Q: The target is a DUF2262 domain-containing protein from Ruminiclostridium hungatei, and the starting design is an 86-residue minibinder.

Target: MFGKKKNKAVEFKIHPSLGEINYVGIGWKKTEKIKVTLWSKTYDISLCFIAETAEEDVNEKQVASLEKFRNVVEEQKKQIEELIMECFECDSEENSSRRFAPRKILFSQNGECALFYKDADEEDYDDLGAGFAMFLLPKLILEDPENCLDYILGGEDSFIEKDLYGGKQK

Starting design: MSVEIIVEPRRIIIVGDLRGLPEEALEELRRRLEEAAEEARRQLREAPPGTRIVVELRLSVPRGLEEARRRARELGLEARFTVRLD

Backbone model:
């Protein structure tokens, strides 16, 4: 026995729209992963819907954002791929799919949606397991994973707010 | 130059686009970043343990991000970033 599990019974339930979900401390994780294709490679993506406690359910904005997310990826796939490749100076689909792997997508309580990516060229993966993140809703923005996570969890960031909404109300 | 540097107690925020800057402007930006990093390190000696100095790179053009992150790390700074196209 190499470590002691920190747990009470794992809280889970069946959501009408999402199926089985499990509370994981920052939100509800969907048991079944979804598939996303980037750079001609298909990845299994975990989903988490932010909630401060297991007493809070997944809200209507978050469910609506999952439906919008599917459309965004299909409609903006090329834009997503090209933004990442230009930012990190990666010059081919094959090199991109070898270096980058989308891992998880988080939905904030206000319906913002961000996809977190592993970057194999990063030497230190211990913190978040992500080299970068990308807001997909309401707008495409490549973001530092720590800044993105802080915002998705409800943190204030006037720069991110302005970038996503341009001064408009949410 | 069209690049702004904002210095806060524990972070340096660089706003603007790095691509297309003349070599003179890039050298001046590097010099100013080095000066800010030295001042931040001096203040860190007086700060609580675990205090970190962050460089936030806020760009509207994708190219230049990778190099800027590398330079910040070479100066011993934590690099964070945003790239938006508008």
């Amino acid at each position: 026995m190499f470590g002691k599990k920190k747990n009470k019974a794992v809280e889970f339930k069946i959501h009408p729209s999402l199926g089985e979900i499990n509370y994981v401390g920052i939100g509800w994780k969907k048991t079944e992963k979804i598939k996303v294709t980037l750079w001609s490679k298909t990845y299994d993506i975990s989903l988490c819907f932010i909630a401060e406690t297991a007493e809070e359910d997944v809200n209507e904005k978050q469910v609506a954002s999952l439906e919008k997310f599917r459309n965004v990826v299909e409609e903006q796939k090329k834009q997503i791929e090209e933004l990442i490749m230009e930012c990190f100076e990666c010059d081919s689909e094959e090199n991109s799919s070898r270096r980058f792997a989308p891992r998880k997508i988080l939905f904030s309580q206000n319906g913002e949606c961000a996809l977190f990516y592993k970057d194999a060229d990063e030497e230190d993966y211990d913190d978040l397991g992500a080299g970068f993140a990308m807001f997909l809703l309401p707008k495409l923005i490549l973001e530092d994973p720590e800044n993105c996570l802080d915002y998705i969890l409800g943190g204030e960031d006037s720069f991110i707010e302005k970038d996503l909404y341009g001064g408009k109300q949410k | 130059m069209s690049v702004e540097i904002i210095v806060e107690p524990r972070r340096i925020i660089i706003v603007g686009d790095l691509r297309g800057l003349p070599e003179e402007a890039l050298e001046e930006l590097r010099r100013r970043l080095e000066e800010a990093a030295e001042e931040a390190r001096r203040q860190l000696r007086e700060a609580p343990p675990g205090t970190r100095i962050v460089v936030e790179l806020r760009l509207s053009v994708p190219r230049g991000l990778e190099e800027a992150r590398r330079r910040a790390r070479e100066l011993g700074l934590e690099a964070r970033f945003t790239v938006r196209l508008d």

How does the binder sit?

A: Its fourth strand pairs with a target strand, forming backbone hydrogen bonds to the target's L142 and D144. Its second helix and the preceding loop lie against the target helix carrying C87 and F88, while its arginines meet the surrounding acidic residues. All structures and outcomes here are predictions, with no measurements behind them.

Q: What happens when the binder carries E66Y/E78N/V83W?

A: It scores far below the start, with no reliable pose. E66 had a salt bridge to the target's R99, which tyrosine cannot form. Tryptophan may also crowd the target's C87 and L142, where V83 rested.

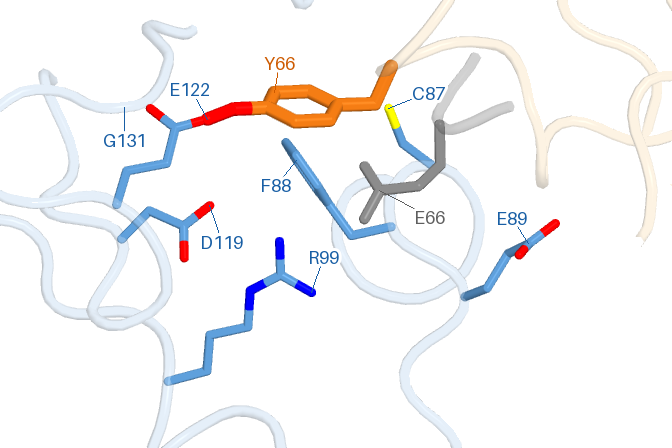
E66Y near the target's F88 and R99, with the old side chain gray, the new one orange and target residues blue. Throughout, dashed lines are the polar contacts of just the one model drawn; the text follows the consensus of the predictions, so the two can differ.

Q: And R69M/F81Q/D86E?

A: The predicted effect is strongly negative, and placement becomes uncertain. Methionine lacks the charge that paired R69 with the target's E122. Glutamine replaces a ring that lay against the target's F132 and L142, probably a poor setting for a polar group.

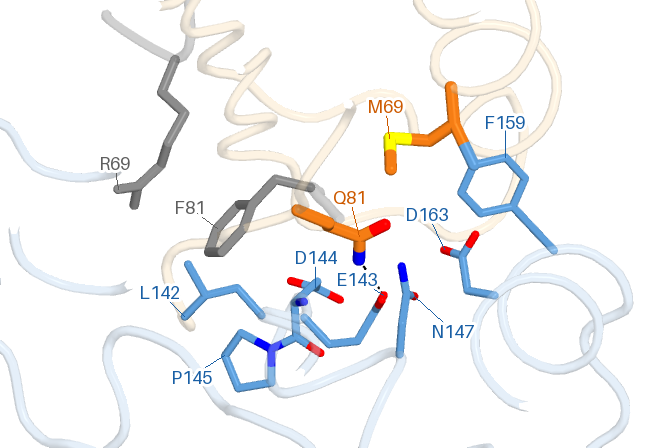
F81Q and R69M, with target residues including L142, E143 and D144.

Q: How does P62V/E78A/T82R fare?

A: By the model, it is much less likely to bind and finds no dependable position. P62 touched the target's L83, E86 and C87, and T82 hydrogen-bonded to its E143. Arginine could complement that glutamate, so the contacts offer no clear cause.

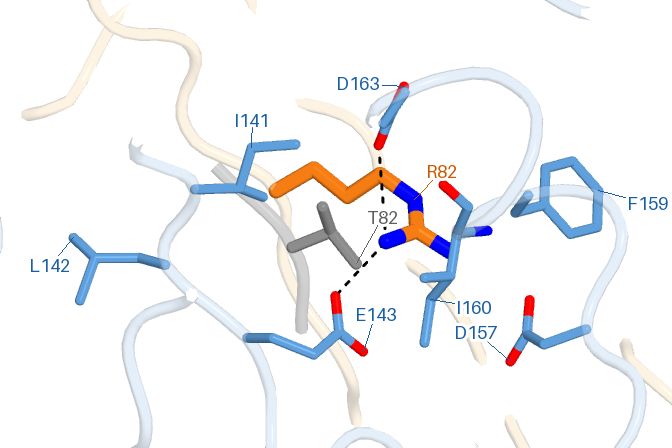
T82R near the target's I141, E143 and D163.

Q: What about P62L/F81L/R84S?

A: It is predicted to be highly deleterious, leaving the pose unresolved. Leucine is hydrophobic but may not fill the space of F81's ring. Serine has neither the length that laid R84 along the target's I141 nor the charge for its D163.

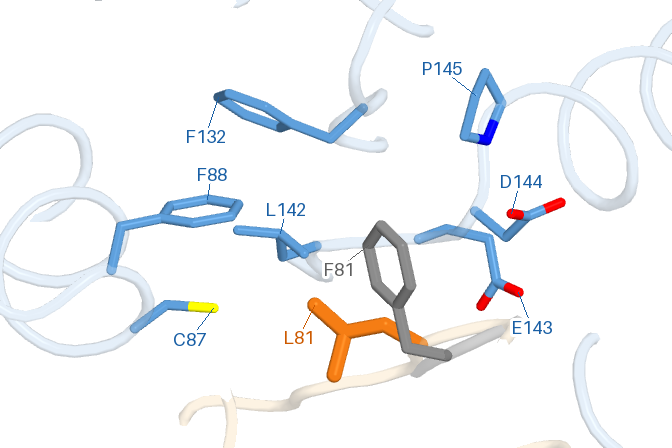
F81L beside the target's F132 and L142.

Q: What does R73Y/R80Y/V83T do?

A: The modelled interaction gets much weaker, and no clear arrangement emerges. R73 and R80 formed salt bridges with the target's E122 and E146, respectively, which tyrosines cannot replace. Threonine keeps valine's shape but brings a hydroxyl to a nonpolar contact.

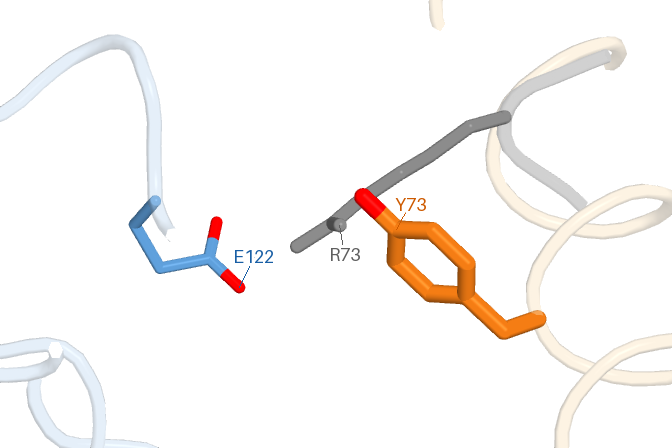
R73Y and the target's E122, with the mutant laid onto the earlier pose.

Q: And R58M/E78R/A79R?

A: This scores far below the start and cannot be placed reliably. R58 lay on the target's F159, hydrogen-bonded to that residue's backbone and paired with its D163. Methionine could preserve only the packing, a loss that may outweigh removing E78's repulsion with the target's E146.

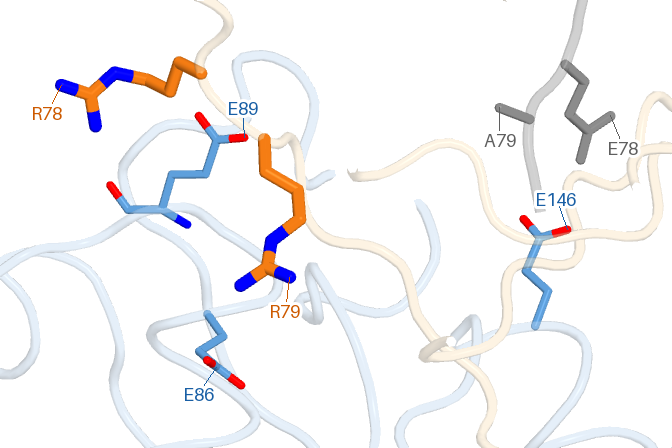
A79R and E78R with the target's E86, E89 and E146, laid onto the earlier pose.

Q: How about L65Y/R84S/L85I?

A: The predicted effect is large and negative, though a pose survives. Tyrosine extends L65's contact with the target's C87 to its F88 and L142, and I85 still meets the target's L83. However, S84 gives up the salt bridge to the target's D163, which the binder's R19 takes over, and F81 leaves the target's F132. The larger ring may be disturbing its neighbours.

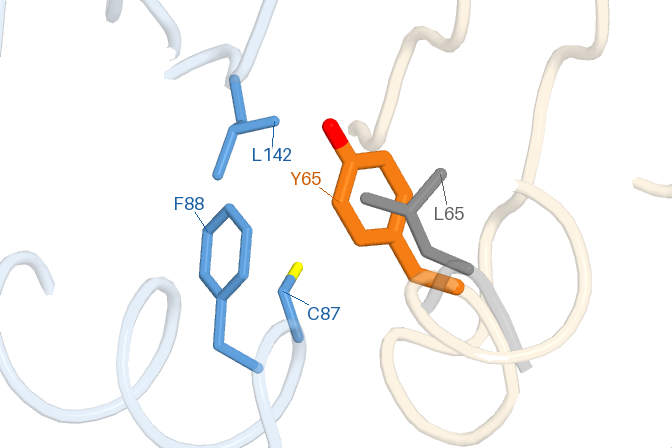
L65Y against the target's C87, F88 and L142.

Q: What comes of R63Y/L65V/E78Q?

A: The modelled interaction weakens sharply. V65 still touches the target's C87, while Y63 and Q78 make no lasting contact. The binder's F81 shifts toward the target's F88 and away from its F132, E143 and D144. That displacement may explain the drop, despite a new salt bridge from R80 to the target's D144.

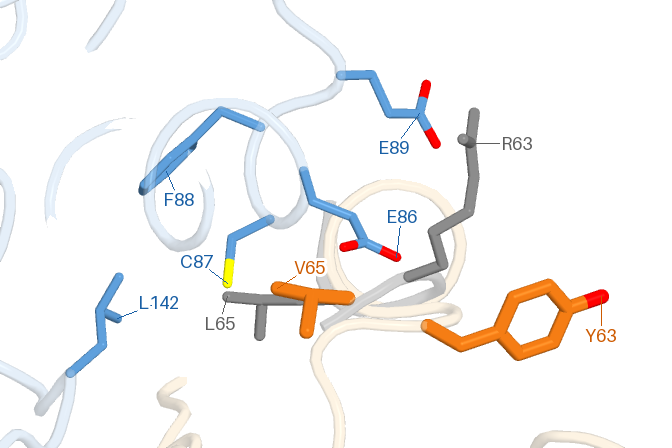
L65V and R63Y near the target's E86, C87 and F88.

Q: And I13M/R80N/V83I?

A: It is far less likely to bind, by the model, and its orientation is uncertain. Asparagine cannot keep R80's salt bridge to the target's E146. The other mutations stay hydrophobic but may fit less well, at I13's contact with the target's F159 and V83's with its C87 and L142.

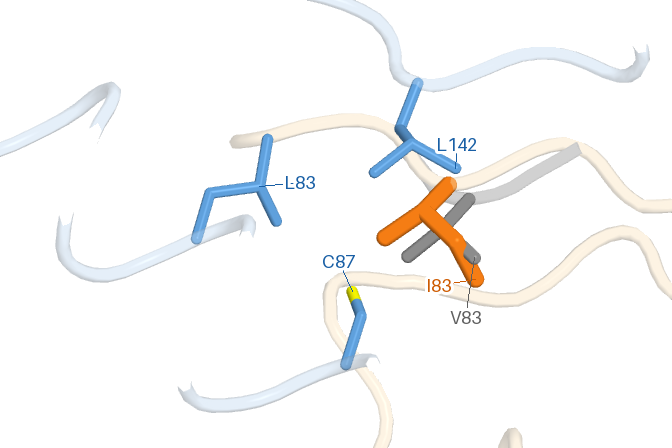
V83I among the target's L83, C87 and L142.

Q: What is predicted for P62G/L65P/E78S?

A: A strongly deleterious effect, with no trustworthy pose. Glycine removes the ring that touched the target's helix. Proline at 65 replaces a contact with the target's C87 and, lacking a backbone NH, could distort the binder's own helix.

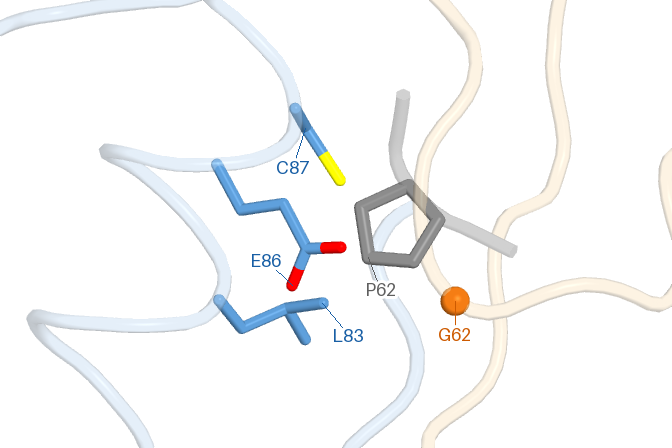
P62G beside the target's L83, E86 and C87.

Q: How does I13V/F81L/R84Y do?

A: It scores far below the start, without a settled position. Valine offers less surface to the target's F159, leucine removes the ring beside its F132, and tyrosine cannot form a salt bridge with its D163. Any of these could contribute.

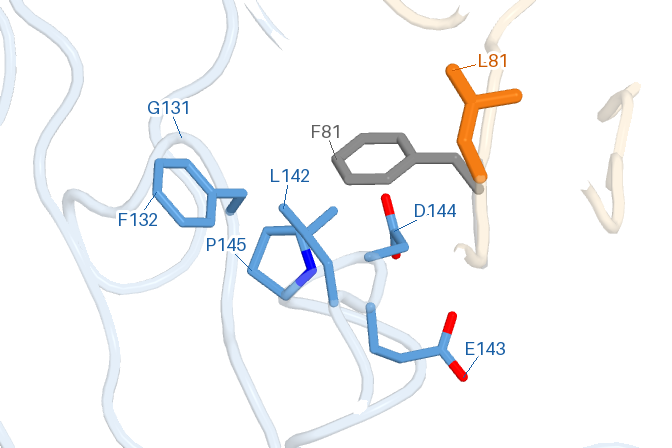
F81L near the target's F132, L142 and D144.

Q: And L18A/I53V/P62G?

A: It is predicted to be beneficial and becomes the current lead. Positions 18 and 53 stay clear of the target. G62 only grazes the target's helix, but R63 now rests on the target's E86 and E66 gains a backbone hydrogen bond to its C87, while R84 loses its salt bridge. Glycine may let the loop settle closer, although no mutant isolates it. Its presence here suggests that L65P or E78S drove the earlier drop.

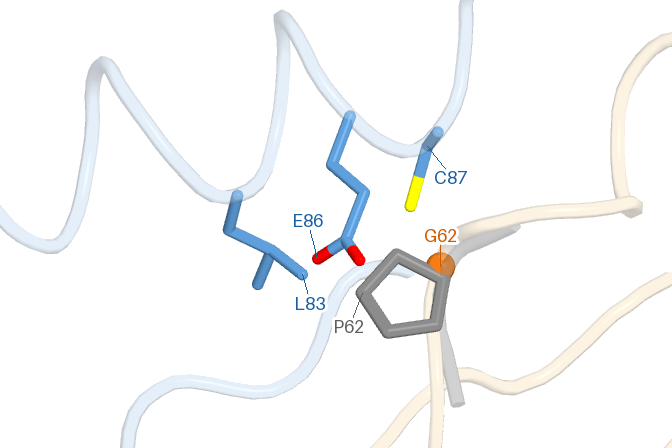
P62G with the target's L83, E86 and C87.

Q: What does adding E56L/E66L/V83E do?

A: The predicted effect is strongly negative, and the pose becomes unreliable. E56 sat near the like charge of the target's E143, but also hydrogen-bonded to its N147. Leucine cannot keep that bond, or E66's salt bridge to the target's R99. V83E probably buries a charge against the target's C87.

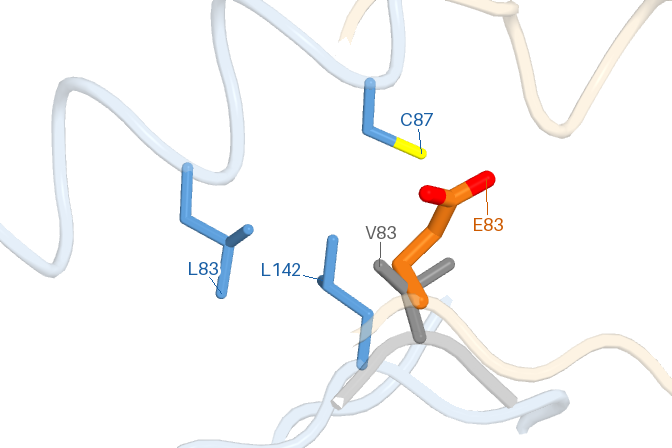
V83E facing the target's L83, C87 and L142.

Q: And E67L/F81E/L85Y on the current lead?

A: The modelled interaction gets far weaker, with no convincing placement. E67 hardly reached the target, while L85 met the target's L83, where tyrosine adds bulk. F81E exchanges a well-packed ring for a negative charge near the target's E143 and D144, a plausible source of repulsion.

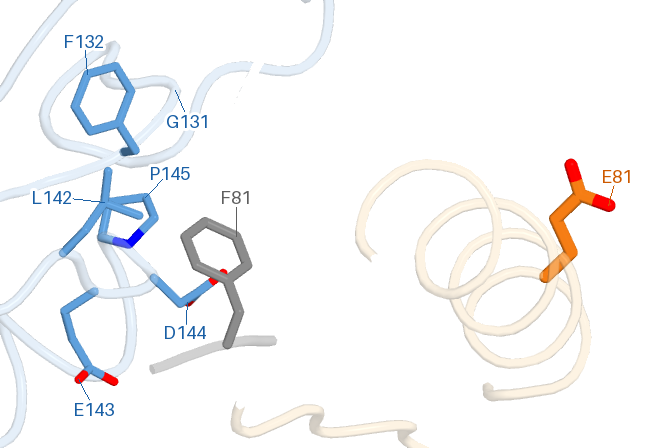
F81E near the target's F132, E143 and D144, laid onto the earlier pose.

Q: What about L21D/R71H/A79S?

A: It scores above the current lead and replaces it. Positions 21 and 71 have no sustained target contact before or after, and S79 just brushes the target's D144, as alanine did. These contacts do not explain the gain.

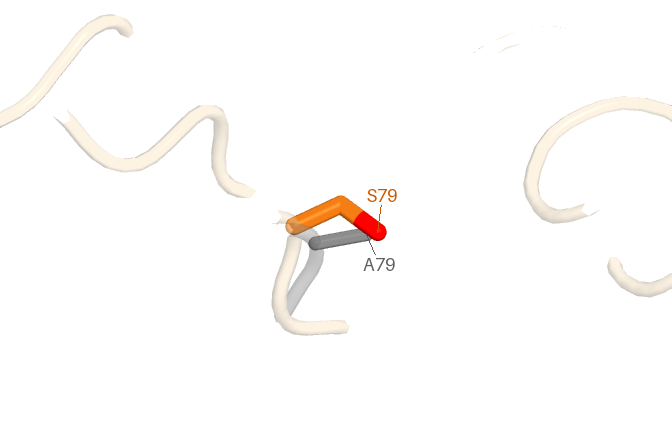
A79S, with no target residue close enough to be drawn.

Q: Which design comes out best overall?

A: The one carrying L18A/L21D/I53V/P62G/R71H/A79S, which scores far above the start and has a confidently predicted interface. G62 makes a backbone hydrogen bond to the target's E86, and R84 again pairs with its D163. R11 and R70 form salt bridges with the target's D157 and E89, respectively.

Final design: MSVEIIVEPRRIIIVGDARGDPEEALEELRRRLEEAAEEARRQLREAPPGTRVVVELRLSVGRGLEEARRHARELGLESRFTVRLD

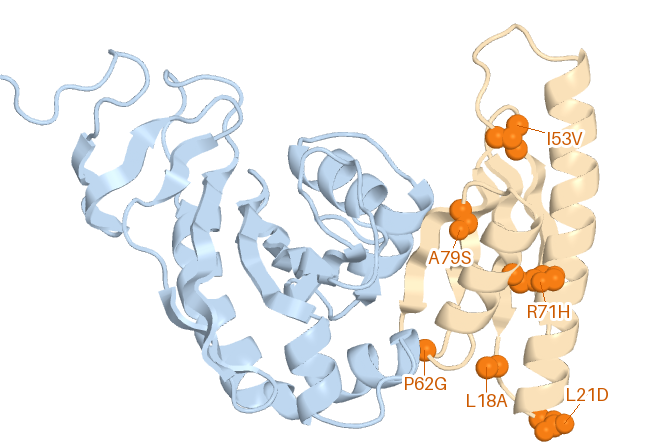
The final complex, with the target pale blue, the binder pale orange and side chains that differ from the start as orange spheres.

Q: So what does this target want from a binder?

A: The predictions favor a strand paired with the target's L142 and D144, carrying phenylalanine at 81, a hydrogen-bonding threonine at 82 and a compact valine at 83. Hydrophobic I13, L65 and L85 cover the target's F159, C87 and L83, respectively. Arginines at 58, 69, 80 and 84 suit the acidic rim, glutamate at 66 complements the target's R99, and glycine at 62 appears to allow close backbone contact.

They disfavor replacing F81 or V83, even conservatively, putting proline into the second helix, and trading those arginines for neutral residues. Removing the repulsion at E78 never rescues a mutant. Since mutations always come in groups, each single-position preference remains an inference.